# Design review of a minibinder against a putative bacterial ABC transporter

The surface that this 80-residue minibinder covers on its target, a putative bacterial ABC transporter, consists mostly of hydrophobic β-strands, bordered by helices and by loops carrying charged side chains. All structures here are computed, and every verdict on binding comes from a predicted score for the interface, not from a measurement.

Target sequence: MAAHADRRFADLSGGERQRVLLARALAQQPDVLVLDEPTNHLDIRHQVELLALLRAQRTTTLVALHDLNAAASVCDRLHVLAGGTLVASGPPREVLTPDLLAEVFGVRAAVTRHPLTGDPLIAFDHRTPADRPPEPPPFMGN

Starting binder: MKVIVKLKDTKVTNLSPNNPEGKPSKGTVEIDFDSPHVVVDPLKKELDDLSPKQKEAVEAIIEAMVKAQAEDGTVEIENQ

In the starting model, binder residues 11 to 15 run alongside target Asp31 to Val34, while the binder's fourth strand forms backbone hydrogen bonds with the target strands carrying Val63 and His79. The binder's helix lies across target Leu62, His79 and Leu81. Each variant is made from the incumbent, the best design so far, and compared with it.

(1) Pro20Glu/Gly22Pro/Ile31Met leaves predicted binding about the same, so the starting design remains the incumbent. In a binder loop, Pro22 trades glycine's backbone hydrogen bond to target Gln28 for contact with target Leu21, Arg24 and Ala25. Met31, in the third strand, reaches target Ala64 as well as Val34, while Glu20 stays peripheral. Gains and losses may cancel.

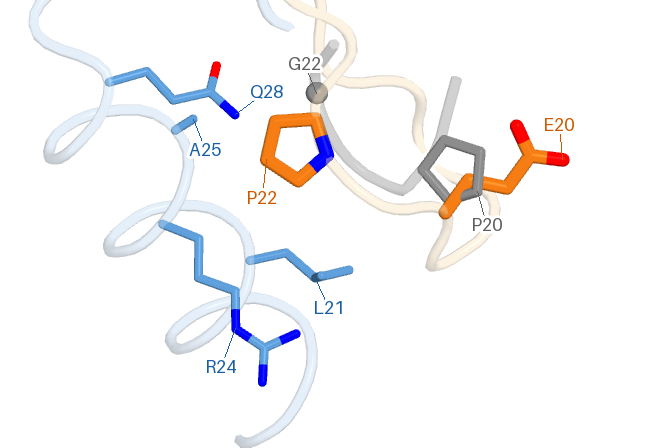
Gly22Pro and Pro20Glu near target Leu21, Arg24, Ala25 and Gln28, with old side chains in gray, new ones in orange and target residues in blue. These views use one predicted model apiece and draw its polar contacts as dashes; only those that persist from model to model count as bonds in the text.

(2) Pro17Lys/Asp41Ala/Pro42Leu is predicted to improve binding and becomes the incumbent. The fourth strand changes its pairing: position 41 gives up its salt bridge and backbone bond to target Arg77, and Ala41 instead pairs with target Val63 and rests against Cys75. Leu42 meets target Leu62 and pairs with Asp76 and Arg77, while Lys17, in a loop, only grazes target Asp36. Replacing proline frees a backbone NH, which plausibly suits a strand bonded on both sides, but no substitution is tested alone.

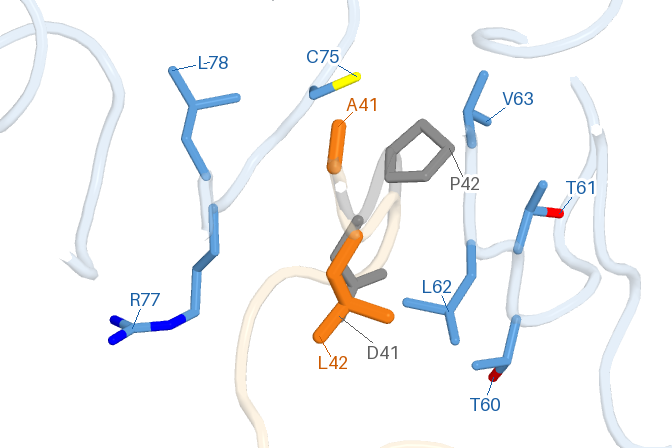
Asp41Ala and Pro42Leu among target Leu62, Val63, Cys75 and Arg77.

(3) Glu21Asp/Ile31Val/Ala57Lys is inferior by the score and is dropped. The shorter Val31 scarcely reaches target Val34, which isoleucine covers. Asp21 in the loop and Lys57 in the helix lose contacts that are already faint, and binder Gln54 no longer lies against target Asp31 and Val32. Thinner packing along this target strand is a possible cause.

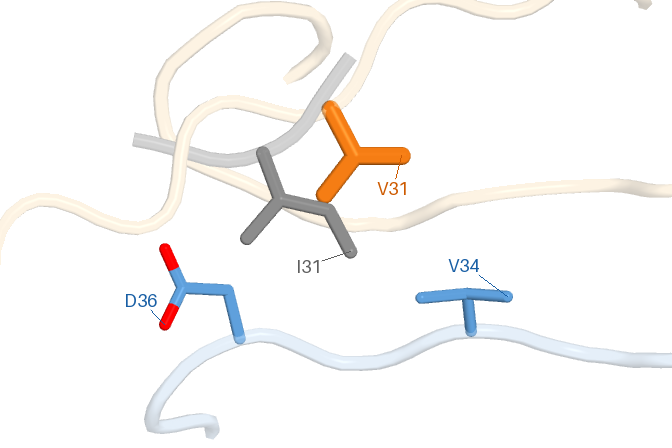
Ile31Val beside target Val34 and Asp36.

(4) Asn18Asp/Glu21Asp/His37Ile scores about level with the incumbent, which stays. At the start of the fourth strand, Ile37 loses histidine's hydrogen bond to the backbone of target Val104, but keeps contact with target Val104 and Phe105 and adds Ala82. Nonpolar contact may compensate for the missing bond. The loop aspartates contribute little to the interface.

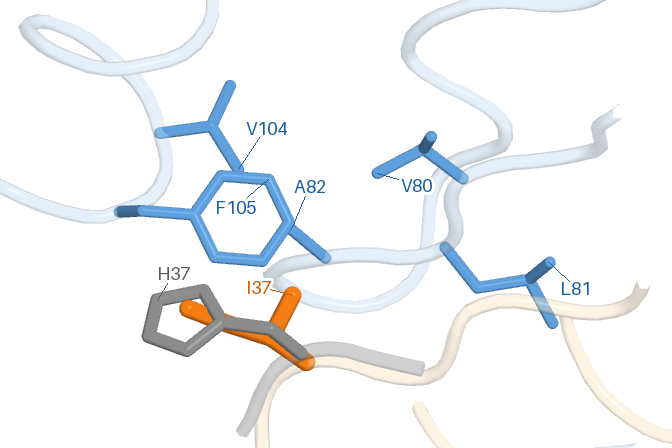
His37Ile near target Ala82, Val104 and Phe105.

(5) Val12Ile/Leu15Tyr/Gln69Ser is predicted to impair binding and is not kept. In the second strand, Ile12 still touches target Val32, while Tyr15 loses target Leu22, reaches Pro38 and hydrogen-bonds to Gln18. On the helix, Gln69 bonds to the backbone of the target's Ala82–Gly84 turn, whereas the shorter serine reaches only Gly84. Either the looser hold on that turn or a polar ring among leucines could be responsible.

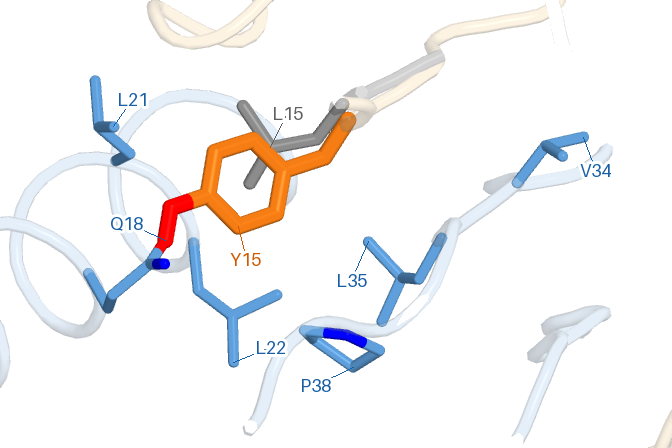
Leu15Tyr among target Gln18, Leu21, Leu22, Leu35 and Pro38.

(6) With Thr13Phe/Leu43Tyr/Ile62Phe, binding is predicted to diminish, and the incumbent stands. Phe13 keeps threonine's strand pairing and adds contact with target Gln28, and Phe62 on the helix adds target Leu62. Tyr43, however, loses leucine's place against target Leu54, Thr61, Val74 and Cys75, along with its backbone bond to Thr61. The ring may be too bulky for that site.

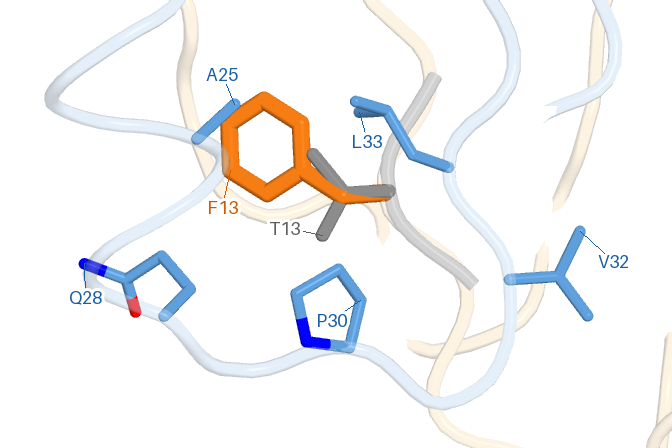
Thr13Phe beside target Ala25, Gln28, Pro30 and Leu33.

(7) His37Ile/Leu43Lys is predicted to boost binding, and both substitutions pass into the new incumbent. Ile37 sits against target Val104 and Phe105. Lys43 retains target Leu54, Cys75 and the pairing with Thr61, and adds contact with Arg55 and a hydrogen bond to the Gln57 backbone. Lysine's hydrocarbon stem can plausibly stand in for leucine while its amine reaches a carbonyl. The level result of variant 4 hints that Ile37 is not enough, although other substitutions accompany it there.

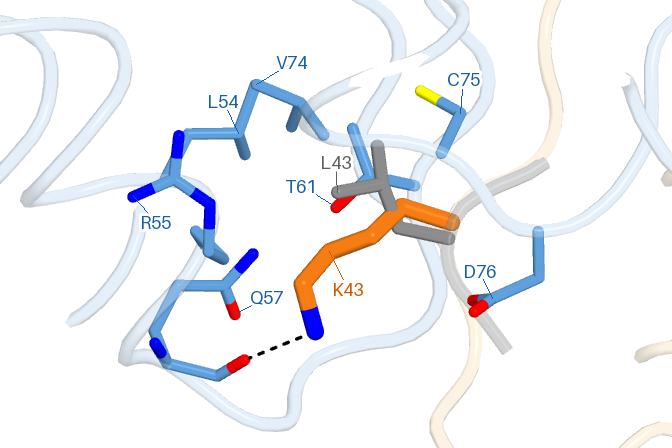
Leu43Lys among target Leu54, Arg55, Gln57, Thr61 and Cys75.

(8) Asn14Phe/Val38Ala/Ala41Ile is inferior by the score and is set aside. Phe14 touches target Val34 just as asparagine does, but the fourth strand rearranges. Position 38 switches its backbone partner from target Leu81 to Leu65, and position 41 from target Val63 to Asp76 and Arg77. This resembles the starting arrangement, perhaps because isoleucine does not fit where alanine sits.

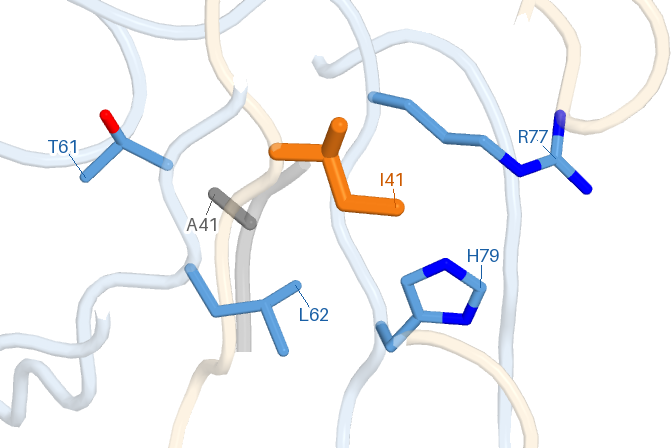
Ala41Ile near target Leu62, Arg77 and His79, with the old binder laid onto the new pose.

(9) Leu15Lys/Pro20Tyr is predicted to impair binding severely and is discarded. Leu15 lies against target Leu21 and Leu35 and pairs with Val34 and Asp36, but neither Lys15 nor Tyr20 holds a steady contact. Binder Thr10 and Lys11 also lose contacts, and the binder's N-terminus now meets the target, indicating a changed pose. The cost of burying a charge among leucines is a likely explanation.

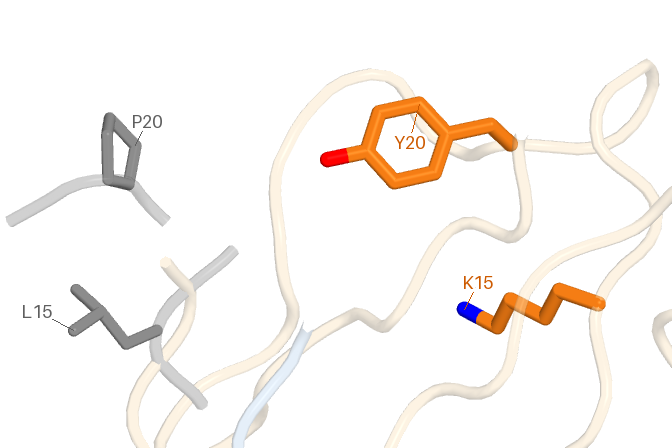
Leu15Lys and Pro20Tyr, with the old binder laid onto the new pose and no target residue near enough to draw.

(10) Pro24Gln/Ile37Met/Val66Ala is predicted to diminish binding, leaving the incumbent in place. Met37 comes away from target Val104 and Phe105 and merely brushes Leu81. On the helix, Ala66 exchanges target Leu81 for Gly84, and in the loop Gln24 loses a marginal contact with target Gln28. Reduced hydrophobic cover may account for the result.

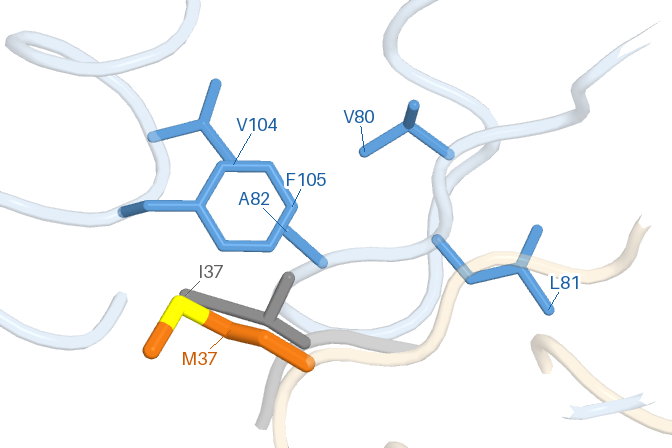
Ile37Met near target Leu81, Val104 and Phe105.

(11) Leu15Trp/Leu42Thr/Lys43Glu is inferior to the incumbent by the score. Trp15 keeps the strand pairing and adds target Gln18 and Leu22. Thr42 and Glu43, by contrast, lose their backbone bonds and their hold on target Leu62, Arg77, Leu54 and Cys75. The end of the fourth strand seems to loosen, possibly because threonine buries less surface and glutamate is repelled by target Asp76.

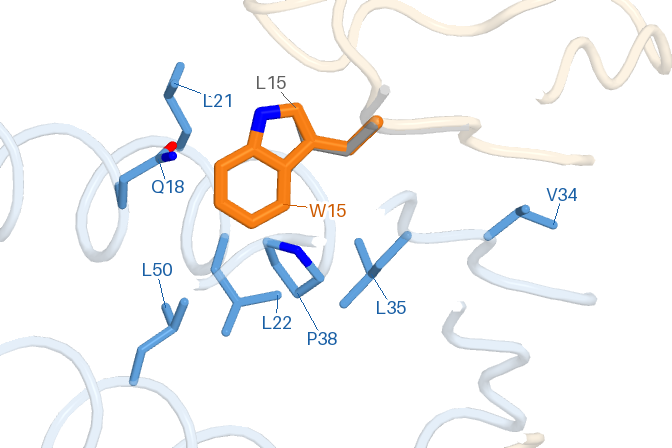
Leu15Trp among target Gln18, Leu21, Leu22 and Leu35.

(12) Lys43Arg/Gln69Arg is predicted to impair binding and is not carried forward. Arg43 conserves the charge but none of lysine's contacts, and only skims target Asp76. Arg69 still touches target Leu81 but loses the hydrogen bonds to the Ala82–Gly84 turn. Both sites appear sensitive to the length of the side chain and the shape of its polar tip.

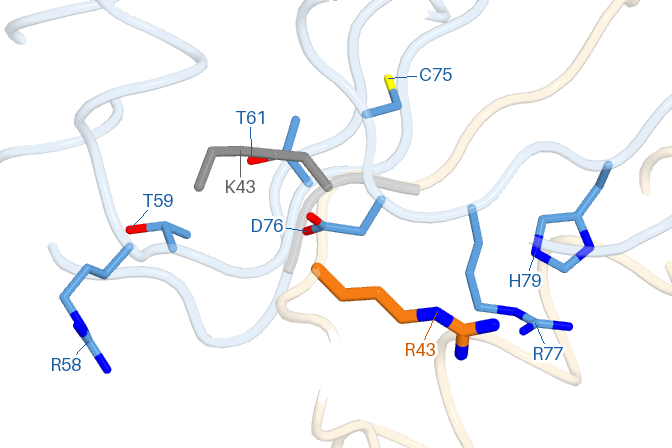
Lys43Arg near target Arg58, Thr61, Cys75 and Asp76.

(13) Leu15Met/Lys45Thr/Leu47Thr makes no appreciable difference to the score, so the incumbent is retained. Met15 preserves leucine's contacts and adds target Leu22 and Ala25, as might be expected of a flexible, nonpolar replacement. In the loop after the fourth strand, Thr45 touches target Arg58 as lysine does, and Thr47 hardly reaches it.

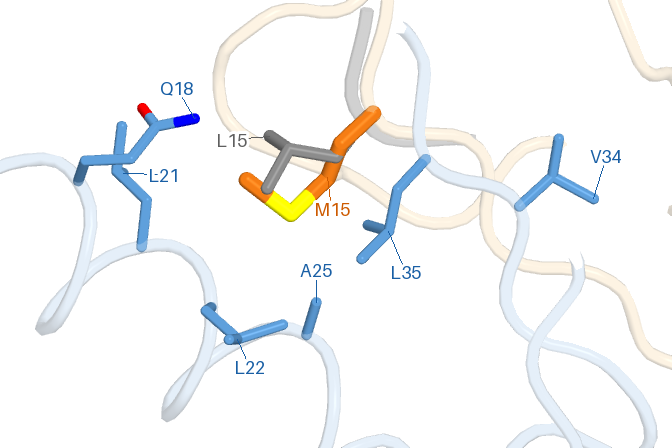
Leu15Met among target Leu21, Leu22, Ala25 and Leu35.

(14) For Ala41Tyr/Gln54Arg, the prediction is diminished binding, and neither is kept. Tyr41 pairs with target Arg77 instead of Val63, and binder Val38 and Val39 lose their backbone bonds to target Leu81 and Leu65. On the helix, Arg54 gains a salt bridge to target Asp31 but loses glutamine's hydrogen bond to target Thr60. As in variant 8, a larger residue at position 41 may be displacing the strand.

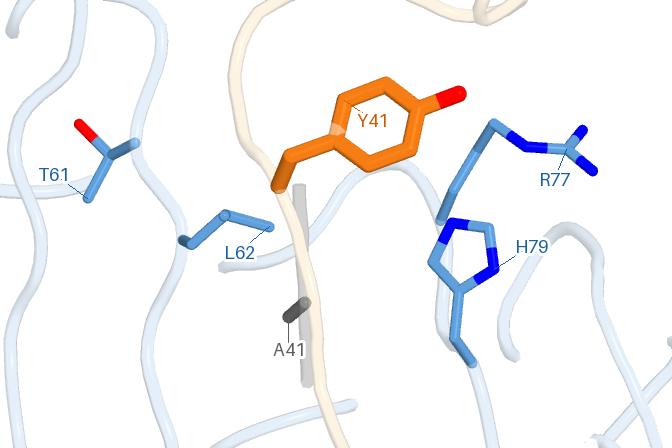
Ala41Tyr near target Leu62, Arg77 and His79, with the old binder superimposed on the new pose.

(15) Leu50Asn/Ile61Lys/Gln69Asn is far inferior by the score and is dropped. Each new residue lacks steady contact: loop position 50 loses target Thr60, and helix positions 61 and 69 lose target Leu62 and the Ala82–Gly84 turn, respectively. Polar groups on a hydrophobic face, together with a shorter amide at 69, probably unseat the helix, though their separate effects are unknown.

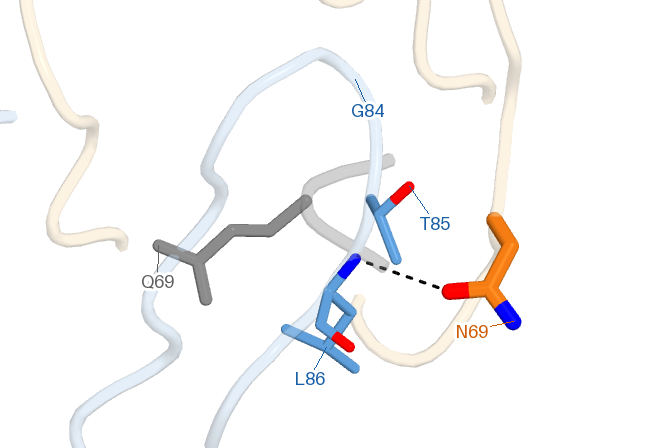
Gln69Asn near target Gly84, Thr85 and Leu86, with the old binder superimposed on the new pose.

(16) Lys17Pro/Ile37Gly/Ala41Phe is predicted to impair binding, and the incumbent holds. Pro17 settles against target Asp36. Phe41 keeps the pairing with target Val63 and adds Leu65, Ala71 and Leu78, so a large residue can fit here. However, Gly37 gives up target Val104 and Phe105 for a backbone bond to Leu81, and binder Val39 and Lys43 lose hydrogen bonds to target Leu65 and Gln57. These losses may outweigh the extra burial.

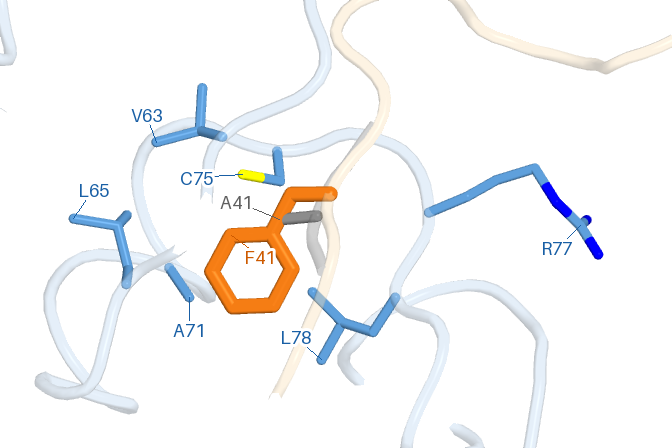
Ala41Phe among target Val63, Leu65, Ala71, Cys75 and Leu78.

(17) Ile37Val/Lys45Phe leaves predicted binding essentially unchanged and is not adopted. Val37 still covers target Val104 and Phe105, and Phe45 still meets target Arg58. Valine appears to do the job of isoleucine, another β-branched residue, and position 45 seems tolerant of very different side chains.

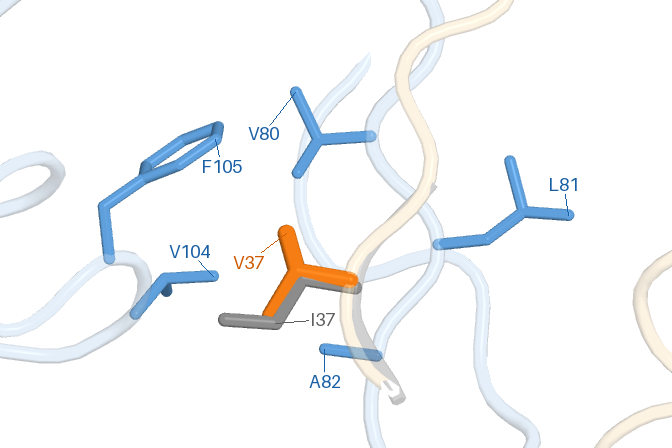
Ile37Val beside target Val104 and Phe105.

(18) Asn14Lys/Lys44Pro/Leu47Ala is predicted to diminish binding and is set aside. Lys14 keeps contact with target Val34, and position 47 remains off the interface. Pro44 loses the backbone hydrogen bond to target Asp76, consistent with proline's rigidity and missing NH. Binder Thr13 and Leu15 also lose hydrogen bonds to target Gln28 and Asp36, so the cost could arise in either region.

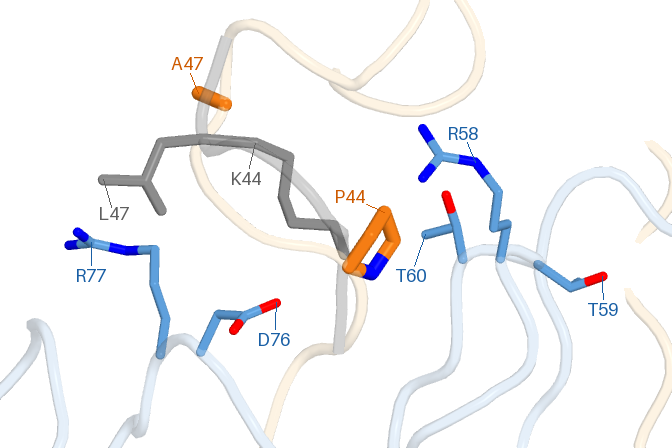
Lys44Pro and Leu47Ala near target Arg58, Thr60 and Asp76.

(19) Thr10Tyr/Pro24Gln is far inferior by the score, and the incumbent stays. Both are loop positions: Tyr10 touches target Asp31 as threonine does, and Gln24 remains at the fringe of target Gln28. Binder Gln54 stops resting against target Asp31, but so small a change does not explain so large a drop.

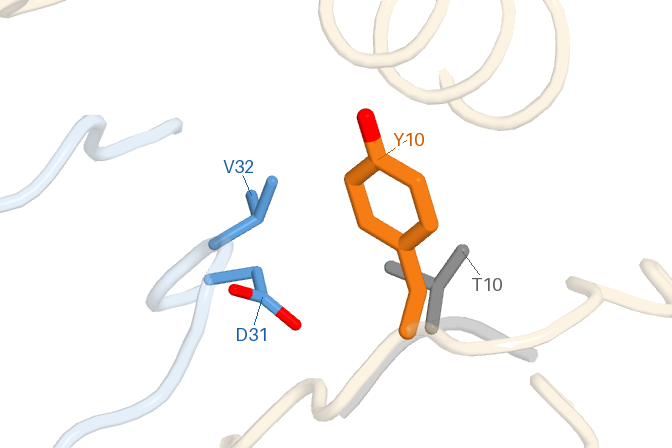
Thr10Tyr beside target Asp31 and Val32.

The best design is variant 7, which carries Pro17Lys/His37Ile/Asp41Ala/Pro42Leu/Leu43Lys. It is far superior to the start by the score, and its interface is predicted with confidence.

Final binder: MKVIVKLKDTKVTNLSKNNPEGKPSKGTVEIDFDSPIVVVALKKKELDDLSPKQKEAVEAIIEAMVKAQAEDGTVEIENQ

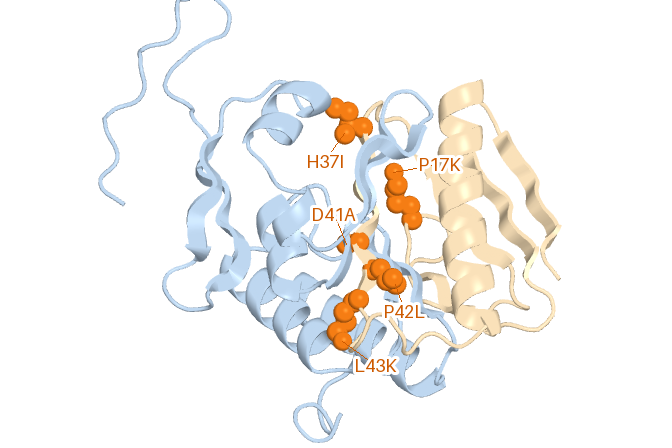
The whole final complex, with the target in pale blue, the binder in pale orange and side chains that differ from the start as orange spheres.

The predictions favor a binder that pairs its backbone with the target's strands in two places: binder residues 11 to 15 along target Asp31 to Asp36, and binder residues 38 to 43 between target Thr61–Leu65 and Asp76–Leu81. In the first stretch they favor leucine or methionine at 15, against target Leu21 and Leu35. Around the second they favor isoleucine or valine at 37 over target Val104 and Phe105, a small alanine at 41, a hydrophobic leucine at 42, and a lysine at 43 that reaches the backbone of target Gln57. On the helix, the preferred pattern is nonpolar residues at 61 and 66, flanked by hydrogen-bonding glutamines at 54 and 69.

The predictions disfavor variants with a charge or an aromatic ring at 15, methionine or glycine at 37, larger residues at 41, tyrosine, glutamate or arginine at 43, or proline at 42 or 44. The same holds for lysine at 61, every tested replacement of Gln69, and the unexplained Thr10Tyr/Pro24Gln pair. Since every variant combines substitutions, these preferences are inferences. Across the series, added side-chain contact seldom makes up in the score for lost backbone pairing.